The target was omega-amidase NIT2, a mammalian enzyme of the nitrilase family, and the binder was a nanobody.

Target sequence: MVLPGRAMATFRLALIQLQVSSIKSDNVTRACGLIREAATQGAQIVSLPECFNSPYGTKYFPEYAEKIPGESTQKLSEVAKECSVYLIGGSIPEEDAGKLYNTCAVFGPDGTLLVKYRKVSRECCKSHHLLRICSNVP

Starting nanobody: QVQLQESGGGLVQAGGSLRLSCAASGNTSSIHKMGWYRQAPGKEREFVAGILGKYTAYADSVKGRFTISRDNAKNTVYLQMNSLKPEDTAVYYCAAWLKPSLDVYWGQGTQVTVSS

The site comprised two helical stretches of the target, R36 to Q41 and E82 to C83, with adjoining loops and strands. Residues are numbered sequentially along each chain, not by an antibody scheme. All structures and binding effects were predicted rather than measured, and could be mistaken. Each mutant was built on the parent sequence, the best design up to that point.

## Mutant 1: P100V

With P100V, in CDR3, predicted affinity rose. Proline had rested against target P109; valine kept that contact and added a backbone hydrogen bond to target S84. Replacing proline frees a backbone NH and relaxes the loop, either of which may have helped. The change was carried forward.

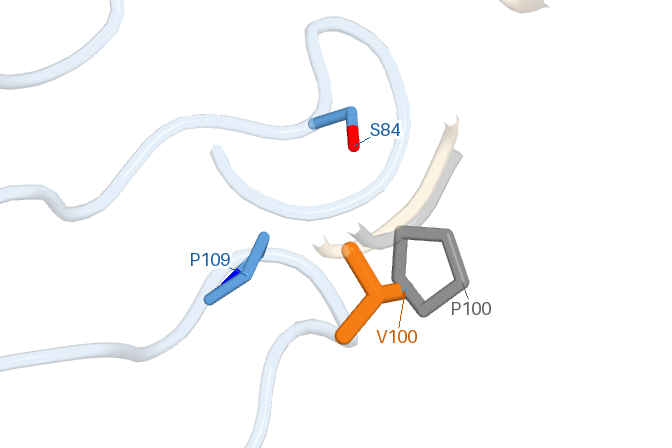
P100V beside target S84 and P109, with the old side chain gray, the new one orange and target residues blue. In every panel, a dashed line is a polar contact in that particular model; the description keeps to bonds found in a majority of the models.

## Mutant 2: H32N

Modelling of H32N, in CDR1, showed essentially unaltered binding. Histidine had hydrogen-bonded to the backbone of target E82 and lain against C83 and S84. Asparagine kept only the S84 contact, suggesting that the others contributed little. The parent sequence stood.

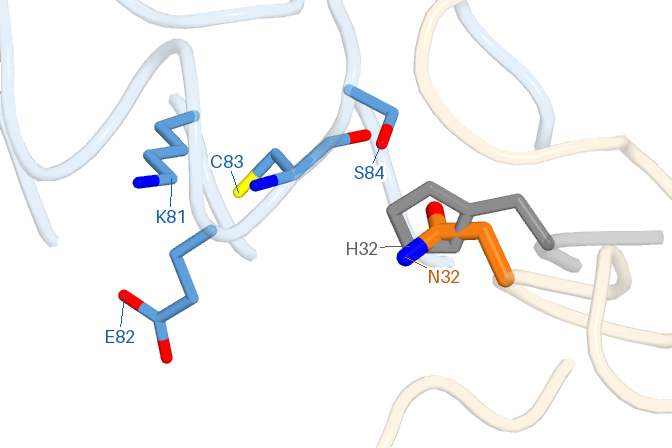
H32N beside target K81, E82, C83 and S84.

## Mutant 3: L52T and A57P

The predicted affinity of the L52T/A57P mutant fell far behind that of the parent sequence. In CDR2, L52 had covered target A39, T40 and C83, while A57 met T40 and Q41. No reliable binding pose emerged. Lost hydrophobic surface or a backbone constrained by proline could have been responsible.

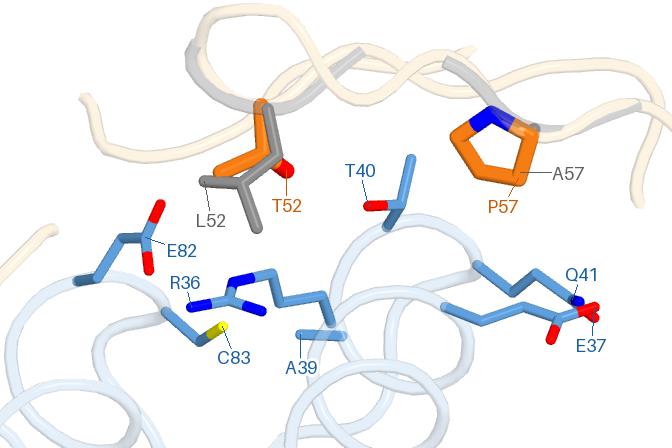
L52T and A57P overlaid on the parent pose, near target R36, A39, T40, Q41 and C83.

## Mutant 4: G50S and Y55R

With G50S and Y55R, both in CDR2, predicted affinity dropped sharply. G50 had grazed target T40, while Y55 lay against R36 and hydrogen-bonded to R36 and E82. The mutant could not be placed with confidence. Arginine might have been repelled by R36, or serine crowded by T40.

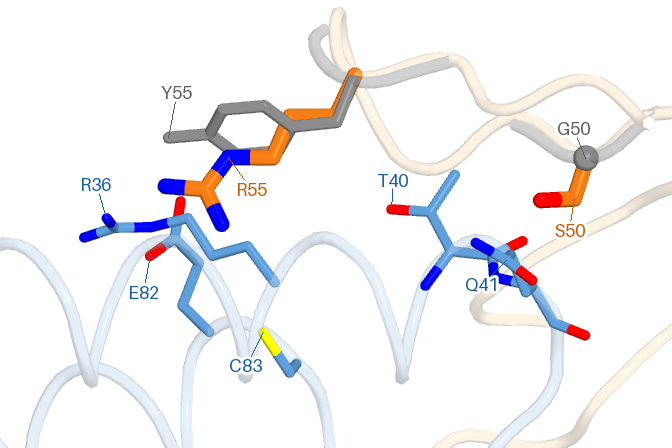
G50S and Y55R overlaid on the parent pose, near target R36, T40 and E82.

## Mutant 5: A57N

Modelling of A57N showed severely impaired binding, with no dependable pose. Alanine's methyl group had fitted against target T40 and Q41, in a space that probably could not accommodate a larger, polar amide.

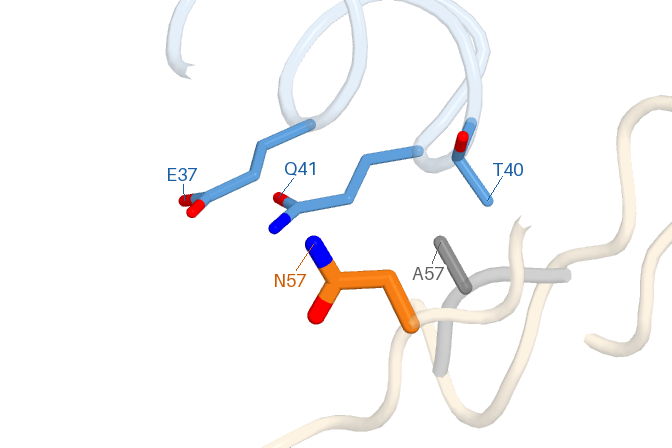
A57N beside target E37, T40 and Q41.

## Mutant 6: Y55V and L102S

The Y55V/L102S mutant came out far behind in predicted affinity, and its placement was uncertain. Valine lacked the ring and hydroxyl that Y55 had offered target R36 and E82. In CDR3, serine removed the hydrophobic side chain that L102 had set against target F11 and Y86. Either loss might have sufficed.

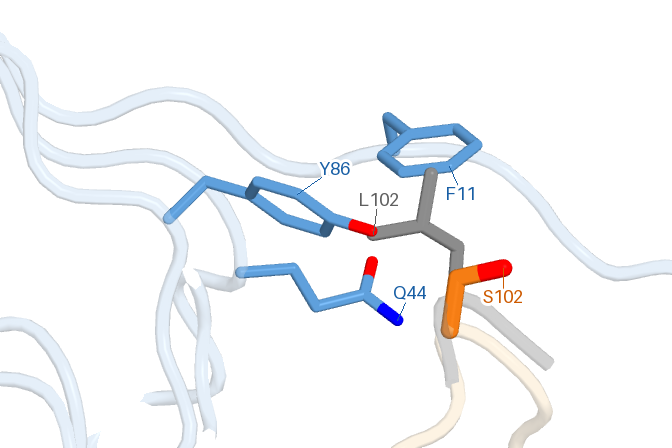
L102S beside target F11, Q44 and Y86.

## Mutant 7: I51L

With I51L, in CDR2, predicted affinity stayed about where it was. Both isomers only brushed target T40, leaving little to gain or lose. The change was not kept.

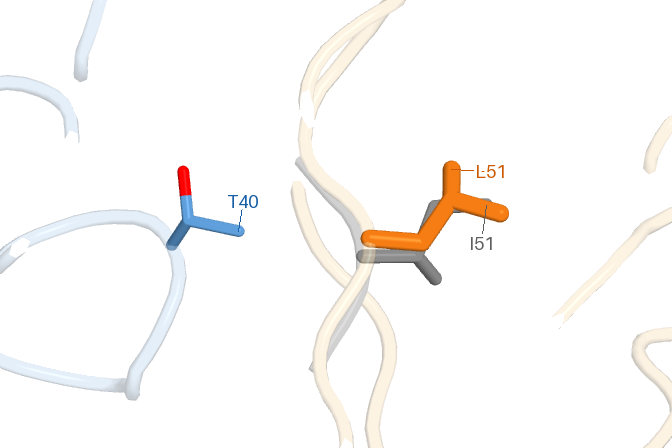
I51L beside target T40.

## Mutant 8: H32R

Computed binding was largely unaltered by H32R. Arginine gave up histidine's contacts with target E82 and C83, but stayed against S84 and hydrogen-bonded to it. Meanwhile, the backbone bond to S84 passed from binder V100 to K99. These exchanges apparently balanced, and the parent sequence stood.

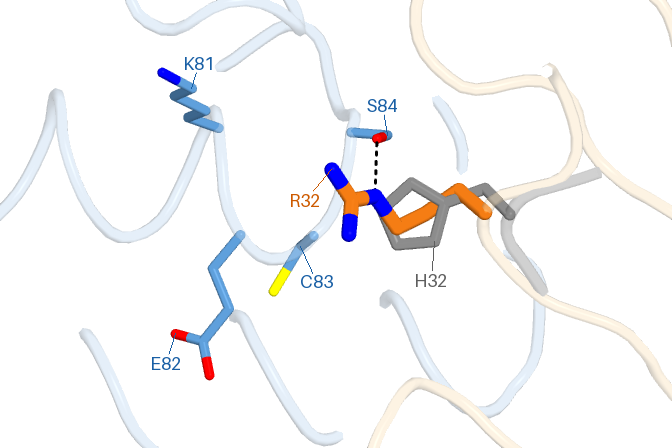
H32R beside target K81, E82, C83 and S84.

## Mutant 9: L52R and Y55D

The predicted affinity of the L52R/Y55D mutant came out far below that of the parent sequence. No credible pose was found. Putting charges in place of leucine, over target A39, T40 and C83, and of tyrosine, beside R36 and E82, plausibly disrupted the close fit of CDR2.

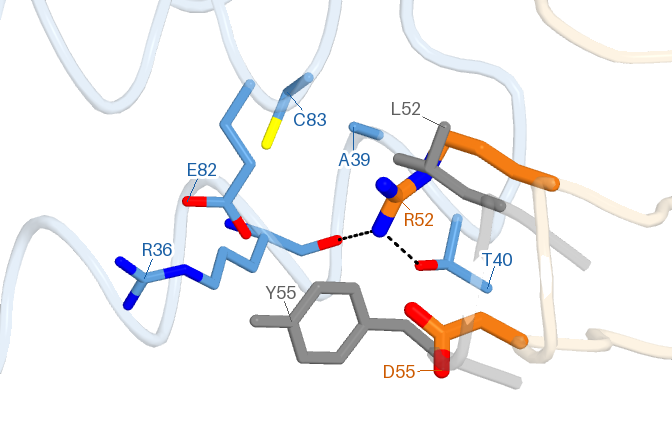
L52R and Y55D beside target R36, A39, T40, E82 and C83.

## Mutant 10: H32N and S101T

With H32N and S101T, predicted affinity hardly moved. Asparagine this time preserved the bond to the target E82 backbone as well as the S84 contact. Position 101 in CDR3 remained peripheral, skimming target P109 instead of Q44. Binder K33 gained contact with A39, while V100 left P109. Neither change was adopted here.

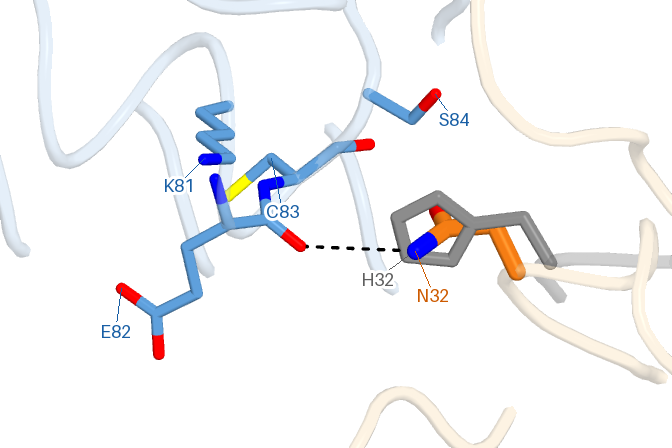
H32N beside target K81, E82, C83 and S84.

## Mutant 11: Y55D

Modelling of Y55D alone showed greatly impaired binding. Aspartate touched target T40, but forfeited tyrosine's packing against R36 and its hydrogen bonds to R36 and E82. It also put a negative charge near E82. Repulsion probably compounded the loss of the ring, a loss shared by every mutant at this position.

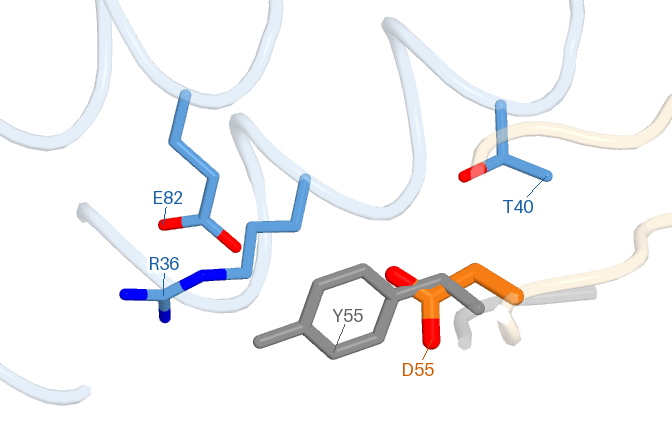
Y55D beside target R36, T40 and E82.

## Mutant 12: H32N and W97F

The H32N/W97F mutant came out ahead of the parent sequence in predicted affinity. In CDR3, phenylalanine lost tryptophan's hydrogen bond to the target G42 backbone, but still lay against G42 and Q44 and now reached R12. N32 hydrogen-bonded to S84 and the E82 backbone. Binder K33 gained contact with A39 and a bond to the C83 backbone, while V100 lost its bond to S84.

Since H32N alone had been neutral, the smaller ring probably drove the gain, although the changes may have cooperated. Both were carried forward.

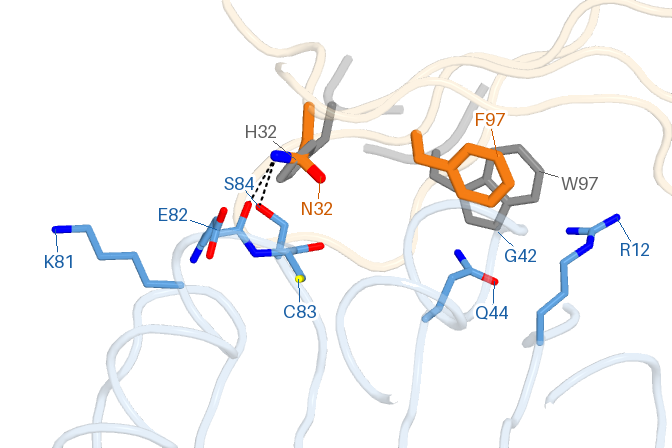
H32N and W97F beside target R12, G42, Q44, E82, C83 and S84.

## Mutant 13: K33R and S101T

With K33R and S101T, predicted affinity rose. In CDR1, arginine retained lysine's contact with target A39 and its hydrogen bonds to the backbones of A39, A43 and C83. Threonine lightly touched S84 as well as P109, and binder V100 regained its backbone bond to S84.

Backbone carbonyls near helix ends suit a cationic donor, and arginine's broad guanidinium may have engaged them better. Neither change was tested alone, however, so the credit remained shared. Both entered the parent sequence.

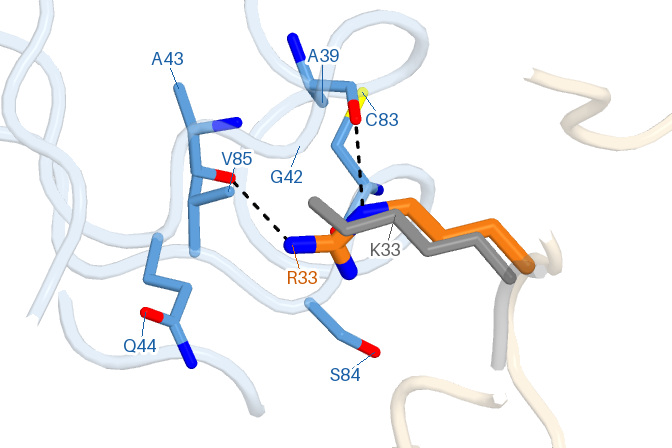
K33R beside target A39, G42, A43, C83 and S84.

## Mutant 14: V100N

Modelling of V100N showed little difference in binding. Valine, by now resting against target D110, and asparagine both made that contact and the backbone bond to S84. The main chain thus seemed more important here than the side chain. Valine was retained.

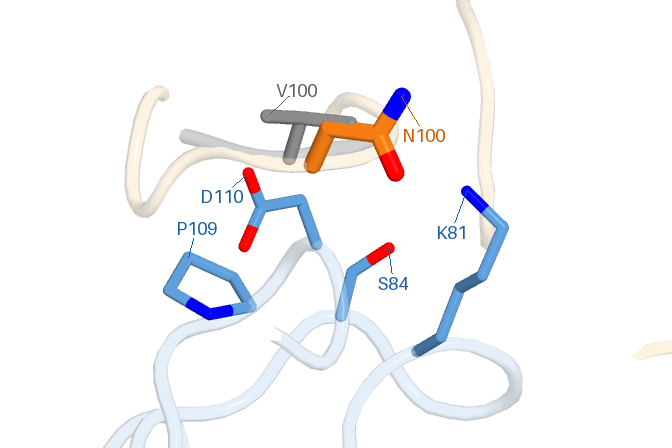
V100N beside target K81, S84, P109 and D110.

## Mutant 15: N32Y and R33W

The N32Y/R33W mutant fell far behind in predicted affinity and yielded no trustworthy pose. Bulky rings replaced the polar groups bonded to target E82 and S84, and to A39, A43 and C83. Position 32 had tolerated varied side chains, making R33W the likelier cause, as tryptophan could hardly reproduce arginine's bonding network.

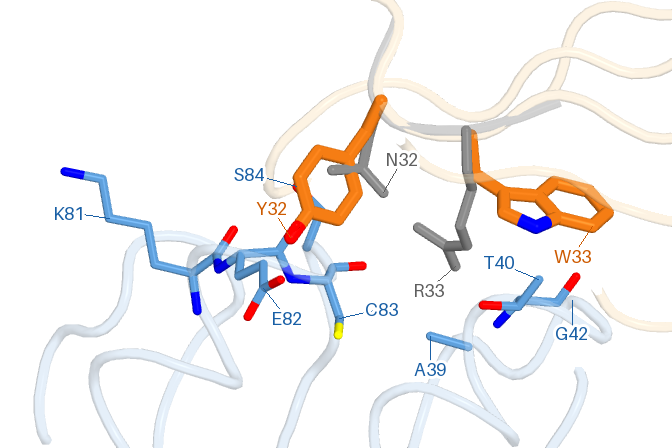
N32Y and R33W overlaid on the parent pose, near target A39, E82, C83 and S84.

## Mutant 16: L98I

With L98I, in CDR3, predicted affinity remained much the same. Both residues made only glancing contact with target S84, and leucine was kept.

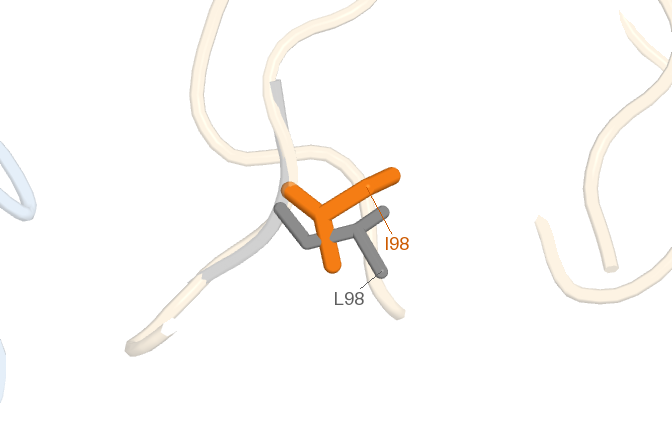
L98I, with no target residue close enough to be drawn.

## What the predictions favored

The best design was mutant 13, carrying H32N, K33R, W97F, P100V and S101T. It had a confidently modelled interface and far better predicted binding than the starting nanobody.

Final sequence: QVQLQESGGGLVQAGGSLRLSCAASGNTSSINRMGWYRQAPGKEREFVAGILGKYTAYADSVKGRFTISRDNAKNTVYLQMNSLKPEDTAVYYCAAFLKVTLDVYWGQGTQVTVSS

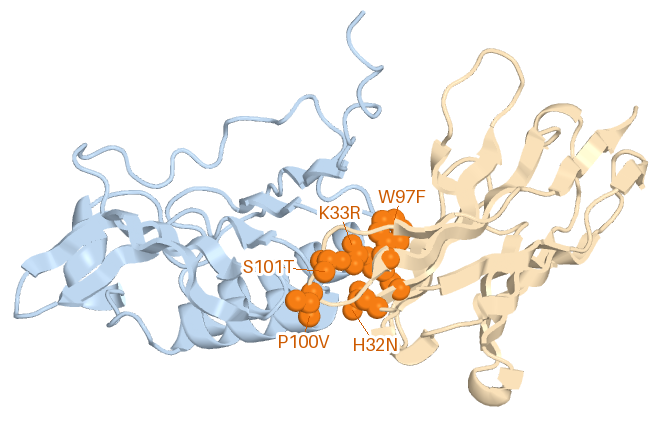
The final complex, with the target pale blue, the binder pale orange and side chains that differ from the start as orange spheres.

The predictions favored a cationic donor at binder position 33, arginine in the best design, facing the backbone of target A39, A43 and C83. Against the target's R36 to Q41 helix, they favored tyrosine at 55, a small residue at 57 and, on evidence from paired changes only, leucine at 52. Framework F47 lay against Q41 but was never varied.

In CDR3, the preferred arrangement had phenylalanine at 97 over target G42 and Q44, a non-proline residue at 100 for backbone bonding to S84, and probably leucine at 102 against F11 and Y86. Positions 32, 51, 98 and 101 appeared more permissive.

The changes to avoid were loss of the ring at 55, particularly for an acid near target E82, and added polar bulk at 57. Less certainly, the predictions also disfavored polar replacements for L52 or L102 and a large aromatic residue at 33.